The starting design is a 126-residue nanobody that has no well-defined seat on its target, a bacterial GIY-YIG nuclease family protein: the prediction cannot say with confidence how the two meet. All structures and binding outcomes described here are computed, not measured.

Target sequence: MGTFHSDKGPLHGITVVVRTNTNAVYIGRCDTQTPTGIFLNDADKHAEGQDGKSNEDYIKTAAQWGHWPRIPQVVVPAEEITEVVRLAEIRKS

Starting nanobody: QVQLVESGGGLVQPGGSLRLSCAASGFTFSSYATVYLGWFRQAPGQGLEAVAAISANGGPTYYADSVKGRFTISRDNSKNTLYLQMNSLRAEDTAVYYCAALVTPYDDPDRYIAYWGQGTLVTVSS

The predicted pose of the binder on its target:
Amino acid sequence: MGTFHSDKGPLHGITVVVRTNTNAVYIGRCDTQTPTGIFLNDADKHAEGQDGKSNEDYIKTAAQWGHWPRIPQVVVPAEEITEVVRLAEIRKS
Amino acid sequence: QVQLVESGGGLVQPGGSLRLSCAASGFTFSSYATVYLGWFRQAPGQGLEAVAAISANGGPTYYADSVKGRFTISRDNSKNTLYLQMNSLRAEDTAVYYCAALVTPYDDPDRYIAYWGQGTLVTVSS
Repeated sequence: MGTFHSDKGPLHGITVVVRTNTNAVYIGRCDTQTPTGIFLNDADKHAEGQDGKSNEDYIKTAAQWGHWPRIPQVVVPAEEITEVVRLAEIRKS
Repeated sequence: QVQLVESGGGLVQPGGSLRLSCAASGFTFSSYATVYLGWFRQAPGQGLEAVAAISANGGPTYYADSVKGRFTISRDNSKNTLYLQMNSLRAEDTAVYYCAALVTPYDDPDRYIAYWGQGTLVTVSS
């Protein structure tokens, strides 16, 4: 199945939350989404319980105040991804 | 044009103190829906490490475990200036320190814009 040959995709430039089947979540600016994974710039990774916060509390805090990008670039493998949502959508909920 | 300019770096002995400043120009923090301000550092041959961050308007702060209790981040929104007070400095604090501003505009809340300074060198050595 071919794409429009845009490696950027509809989420390019958009800050997303990437939920995974591991104990971690990611927040970052989507560069591109490919069959192998999602490429994030200015990203952060949070594991359940890290810094005394659940992943859901971490996400709510980031939705309200923004995230602090500790990881300049990361690729989240496609097989780990369970959900990709815009951080701004969470901010409105 | 948006600029972040760091100052206050230099050579200091272990146990000493430095105060870094980051002056922002070309934008006003209140022009954005969210603003996160912070410091990163990079030692020679190592990756970029997040040091400390503060959200604007009373949100959370962050400190790397390696600097908790020794470094204090603060801001003065009226002057568009971010500060890092570094006390009890150690050799491992030697790095180039970068100021960063990470913002979301009101009219495009999906967009995430990062502004970076050029860095200021901190050397902690006997």

Numbering runs sequentially along each chain and follows no antibody scheme. CDR1, CDR2 and CDR3 are the nanobody's variable loops. Each round makes substitutions in the reference, the best design so far, and these carry forward only if predicted binding improves.

## Round 1: Y112K

Predicted binding with Y112K worsens. This CDR3 substitution trades an aromatic ring for a flexible, positively charged chain. Neither version is placed reliably on the target, so contacts cannot explain the loss, but the result suggests that tyrosine offers something here that lysine lacks.

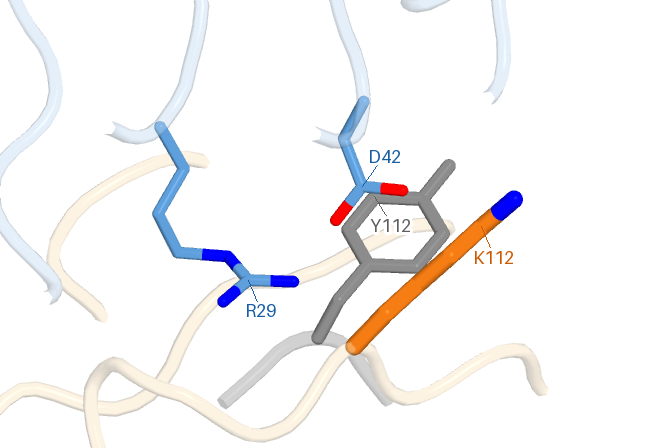
Y112K near target R29 and D42, with the old binder laid onto the new pose, the old side chain in gray, the new one in orange and target residues in blue. In every panel, a dashed line is a polar contact in that particular model; a bond that most other predictions lack is treated as absent in the text.

## Round 2: G38M, A53V and A114H

What G38M, A53V and A114H do together is reduce predicted binding. Each CDR gains a larger side chain where a very small residue stood. Crowding is a possible cause, but with the docking uncertain, the loss cannot be traced to any one site.

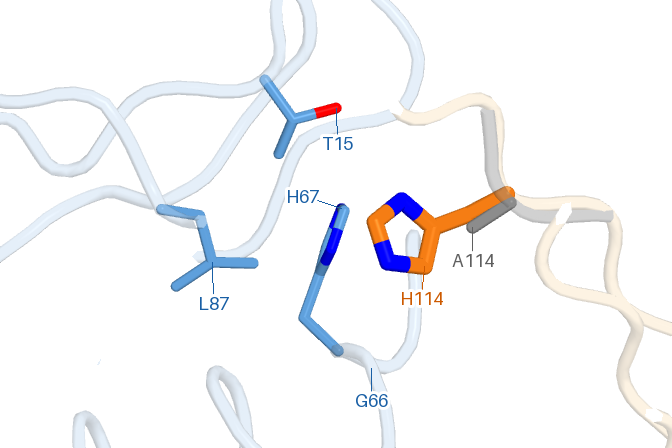
A114H with target T15, G66, H67 and L87, the old binder laid onto the new pose.

## Round 3: Y36I, G58T and L102N

According to the prediction, the variant with Y36I, G58T and L102N binds the target worse than the reference. CDR1 loses an aromatic ring, CDR2 loses a flexible glycine, and a hydrophobic CDR3 residue turns polar. Any of these could matter, and there is no dependable complex to decide among them.

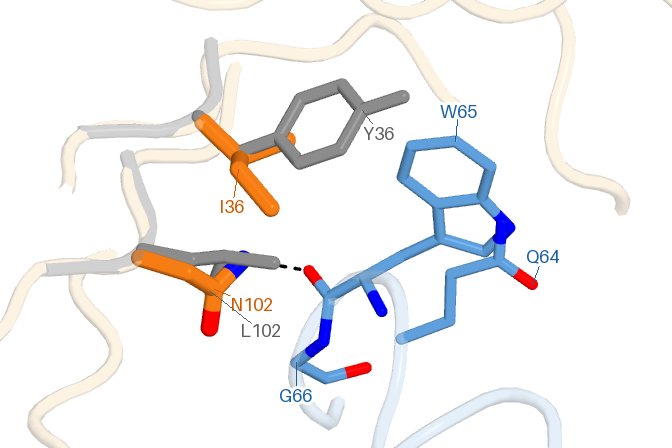
Y36I and L102N with target Q64, W65 and G66, the old binder laid onto the new pose.

## Round 4: D110N

Relative to the reference, D110N makes the modelled interaction weaker. Asparagine has nearly the shape of aspartate but no negative charge, which hints that the charge is useful at this CDR3 position. The placement is too uncertain to identify a partner on the target.

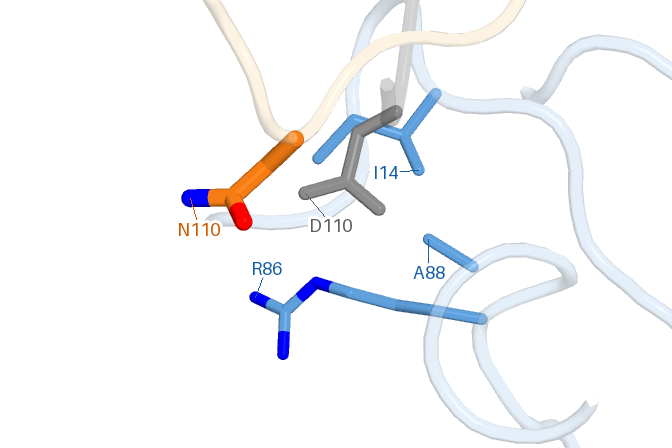
D110N with target I14, R86 and A88.

## Round 5: G58L, G59M and Y112D

The combination of G58L, G59M and Y112D hurts predicted binding. Adjacent CDR2 glycines become bulky hydrophobic residues, while the CDR3 tyrosine becomes a short acid. Glycines allow tight turns, so either loop strain or the missing ring could be responsible, though the binding geometry remains unresolved.

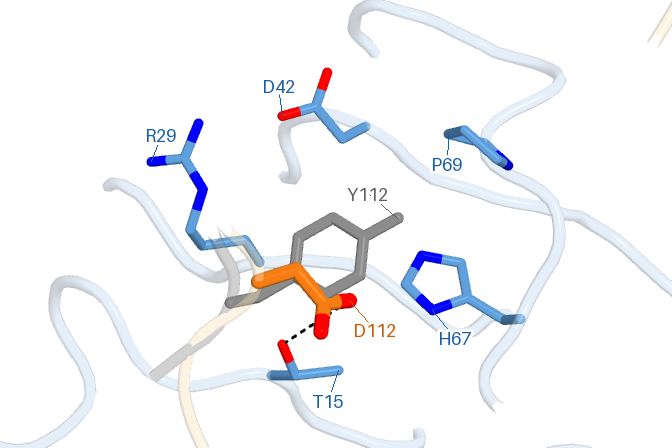
Y112D with target T15, R29, D42, H67 and P69.

## Round 6: D110I

Computed binding with D110I worsens. There are still no trustworthy contacts to compare. However, a polar and a hydrophobic replacement have now each fallen short on their own, and both remove the aspartate's carboxylate, making that group the likely common factor.

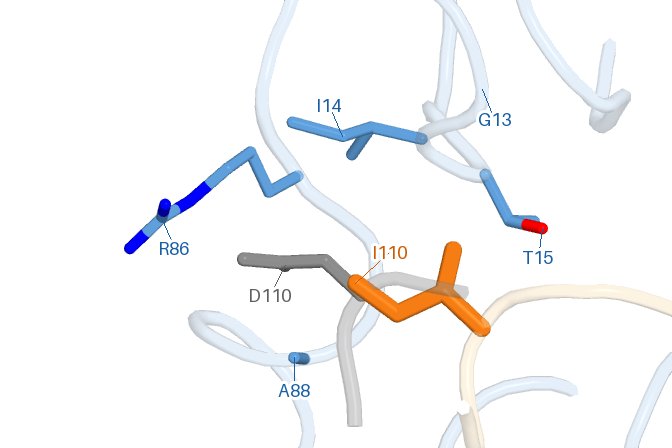
D110I with target G13, I14, T15, R86 and A88.

## Round 7: L37W, A53W and Y112I

The net effect of L37W, A53W and Y112I is to reduce predicted binding. Tryptophans enter CDR1 and CDR2, where they need much more room, and binder position 112 stays hydrophobic but loses its ring and hydroxyl. The nanobody finds no definite orientation, and the separate effects are unknown.

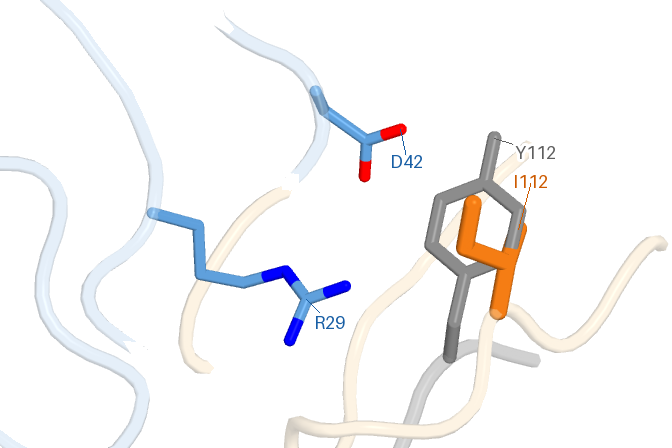
Y112I with target R29 and D42, the old binder laid onto the new pose.

## Round 8: A100V

According to the prediction, the A100V variant binds about as well as the reference. A little extra hydrophobic bulk at the base of CDR3 seems to be tolerated, but it does not settle the nanobody onto the target. The reference keeps its alanine.

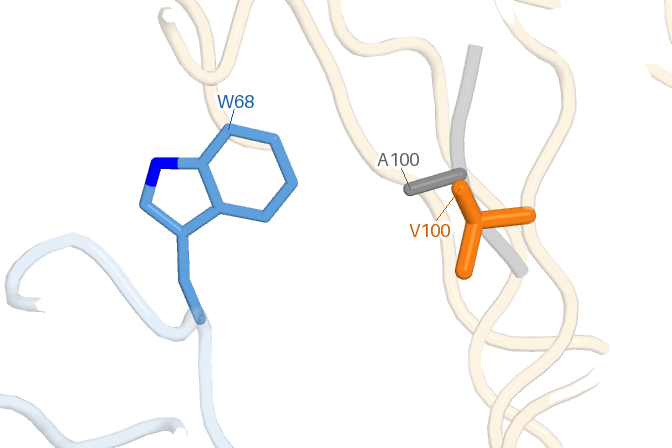
A100V with target W68.

## Round 9: A53F, D110W and Y112D

Relative to the reference, A53F, D110W and Y112D make the predicted interaction weaker. CDR2 gains a ring, and in CDR3 an acid and an aromatic residue effectively trade places. The loss fits the earlier single substitutions at binder positions 110 and 112, although no reliable structure confirms that reading.

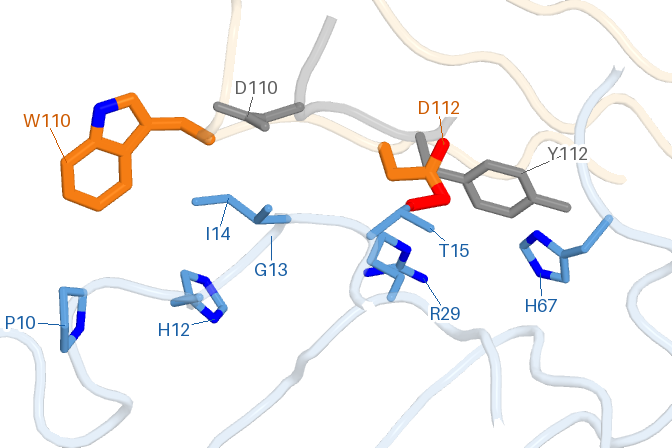
Y112D and D110W with target residues including H12, I14, T15, R29 and H67.

## Round 10: S55E, L102I and R111N

The set S55E, L102I and R111N hurts computed binding. Adding an acid to CDR2 and removing an arginine from CDR3 makes the loops more negative, while isoleucine moves the branch of residue 102 closer to the backbone. Without a credible docked arrangement, charge and shape effects cannot be told apart.

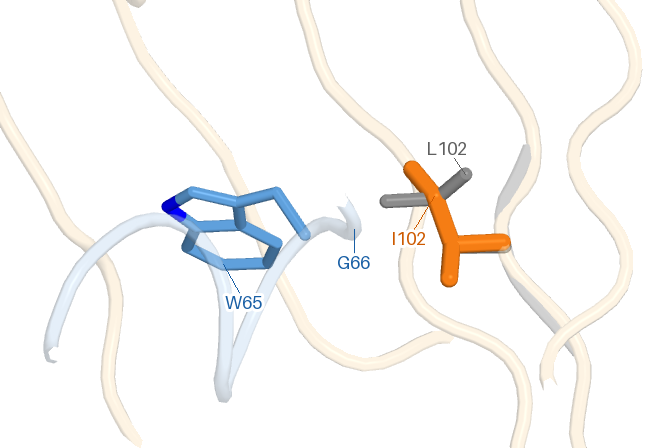
L102I with target W65 and G66, the old binder laid onto the new pose.

## Round 11: Y36F, P60W and P109Y

Binding with Y36F, P60W and P109Y is predicted to worsen. CDR1 loses a hydroxyl, and CDR2 and CDR3 each exchange a proline for a large aromatic residue. Prolines restrain the backbone, so the loops may lose useful shape, but the interface is too poorly defined to check.

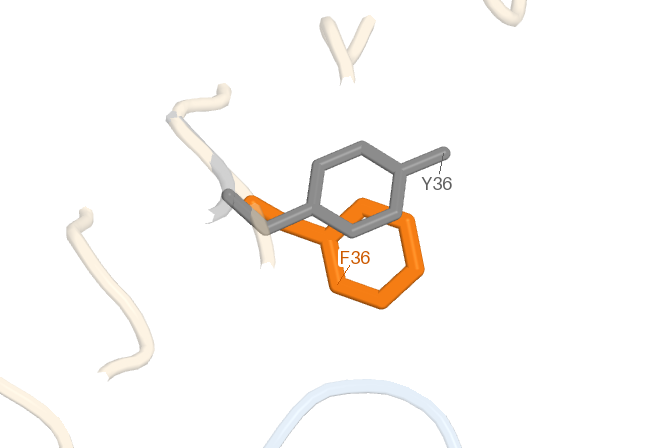
Y36F, with the old binder laid onto the new pose and no target residue close enough to draw.

## Round 12: A56W, Y62E and R111L

What A56W, Y62E and R111L do, basically, is reduce expected binding. CDR2 gains a large ring at one site and swaps a ring for an acid at another, while CDR3 loses a positive charge. No firm contacts are available to explain the result, and the starting design is still the reference.

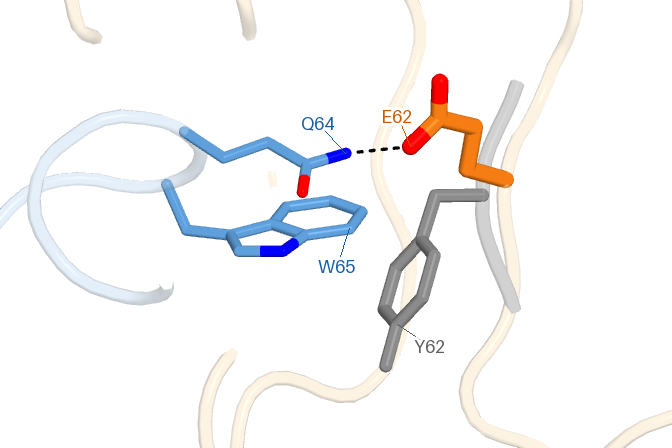
Y62E with target Q64 and W65, the old binder laid onto the new pose.

## Round 13: Y106R

According to the prediction, the Y106R variant binds the target better than the reference. The nanobody now settles into a position clear enough for its contacts to be read, yet the new CDR3 arginine makes no consistent contact with the target.

Direct contacts therefore do not explain the gain. Arginine may alter the loop's preferred shape or its charge balance, since binder D107 and D108 follow immediately. Y106R is carried forward into the new reference.

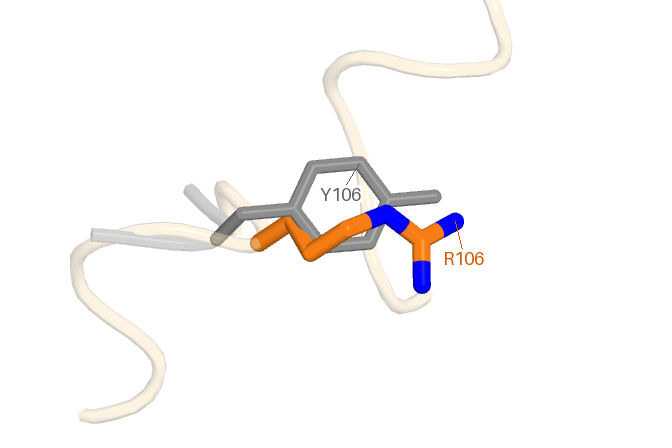
Y106R, with no target residue close enough to draw.

## Round 14: D110F

Relative to the reference, D110F makes the predicted interaction far weaker. In the reference, binder D110 rests against target I14 and forms a salt bridge with target R86. It also hydrogen bonds with target T15, including a link between the two backbones. With phenylalanine, the nanobody can no longer be placed reliably.

A neutral ring cannot pair with arginine as a carboxylate does, and its bulk may pull the backbones out of register. Because even the similarly sized asparagine fares worse in round 4, lost charge is the simplest explanation covering all the replacements. D110 stays.

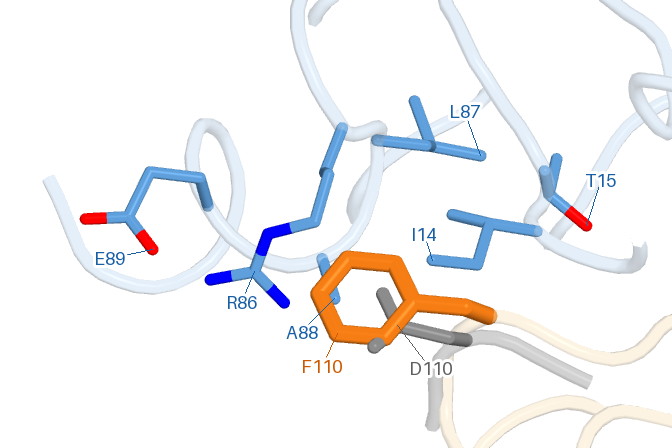
D110F with target I14, T15 and R86 through E89, the variant laid onto the earlier design's pose.

## Round 15: S55A

The S55A change helps predicted binding. Serine at this CDR2 position only grazes target W65, whereas alanine sits against it. Removing the hydroxyl leaves a methyl group, which probably suits the largely nonpolar tryptophan better and avoids the cost of stripping water from a polar group. A smaller side chain can thus make the better contact. S55A joins Y106R in the reference.

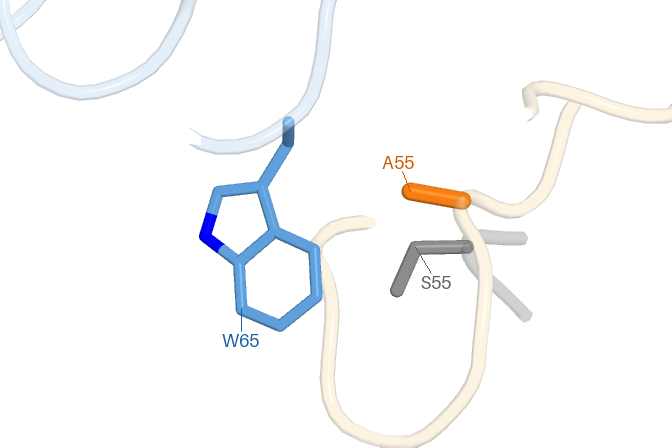
S55A with target W65.

## Round 16: L102D

Predicted binding with L102D worsens sharply. In the reference, this CDR3 leucine lies against target W68 and P69, and with aspartate the complex loses its defined arrangement. Tryptophan and proline present a hydrophobic surface with little to compensate a buried carboxylate, which likely explains the loss. The acid that suits binder position 110, beside an arginine, appears badly matched here. The reference is unchanged.

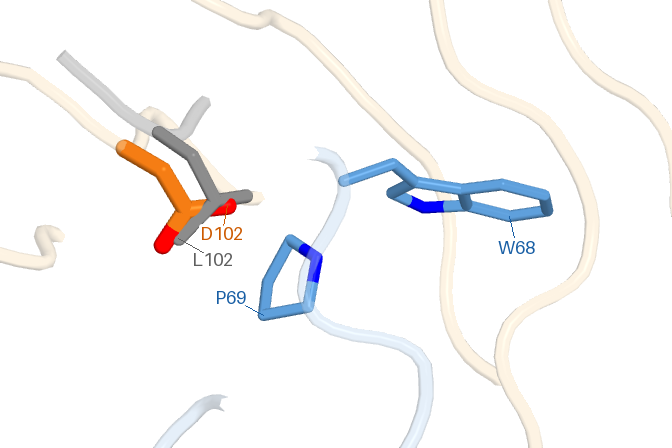
L102D with target W68 and P69.

## Round 17: T34S, Y62P and L102F

What T34S, Y62P and L102F do together is boost predicted binding by a large margin. In CDR1, T34 touches target W65 and G66, while S34 keeps only W65. In CDR2, Y62 lies against target W68 and R70, while P62 keeps W68. In CDR3, L102 meets target W68 and P69, while F102 keeps P69.

Each position has a narrower reach, so the list of partners does not account for the gain. Phenylalanine may fit better against the target's proline ring, the new proline may stiffen CDR2, and serine may relieve crowding. None is tested alone, so the credit belongs to the group, and all three are kept.

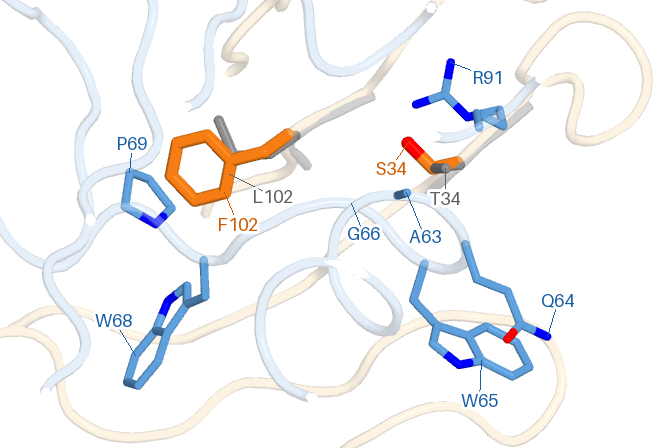
T34S and L102F with target residues including W65, G66, W68 and P69.

## The resulting design

The best design overall carries T34S, S55A, Y62P, L102F and Y106R. It is predicted to bind far better than the start, and its modelled interface is moderately confident.

Final nanobody: QVQLVESGGGLVQPGGSLRLSCAASGFTFSSYASVYLGWFRQAPGQGLEAVAAIAANGGPTPYADSVKGRFTISRDNSKNTLYLQMNSLRAEDTAVYYCAAFVTPRDDPDRYIAYWGQGTLVTVSS

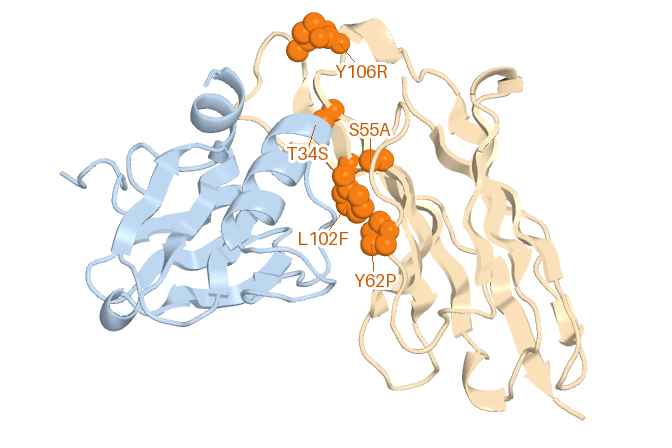
The whole final complex, with the target in pale blue, the binder in pale orange and the side chains that differ from the start as orange spheres.

The predictions favor a binder that covers the target's stretch from W65 to P69 with mostly nonpolar side chains. Around target W65, the binder uses compact residues: S34, A55 and P60, the last also reaching target T61. Alanine at 55 has the support of a single substitution. Target W68 is surrounded by binder Y36, A53 and P62, together with framework residues F40 and A50, while target P69 meets the rings of binder F40, F102 and Y112.

CDR3 also supplies the polar anchors. The predictions favor aspartate at binder position 110, where it pairs with target R86 and hydrogen bonds with T15, while the neighboring P109 leans on target A88. They favor keeping tyrosine at 112, which lies against target D42, H67 and P69 and hydrogen bonds to the H67 backbone, although its replacements are all tried before the pose is defined. Arginine is preferred to tyrosine at binder position 106, apparently for an indirect reason.

The clearest things to avoid, by these predictions, are removing the acid at binder position 110, placing an acid at 102 and exchanging the tyrosine at 112 for lysine. Every variant that enlarges binder A53 also fares worse, but always alongside other substitutions, so keeping that residue small is a more tentative preference.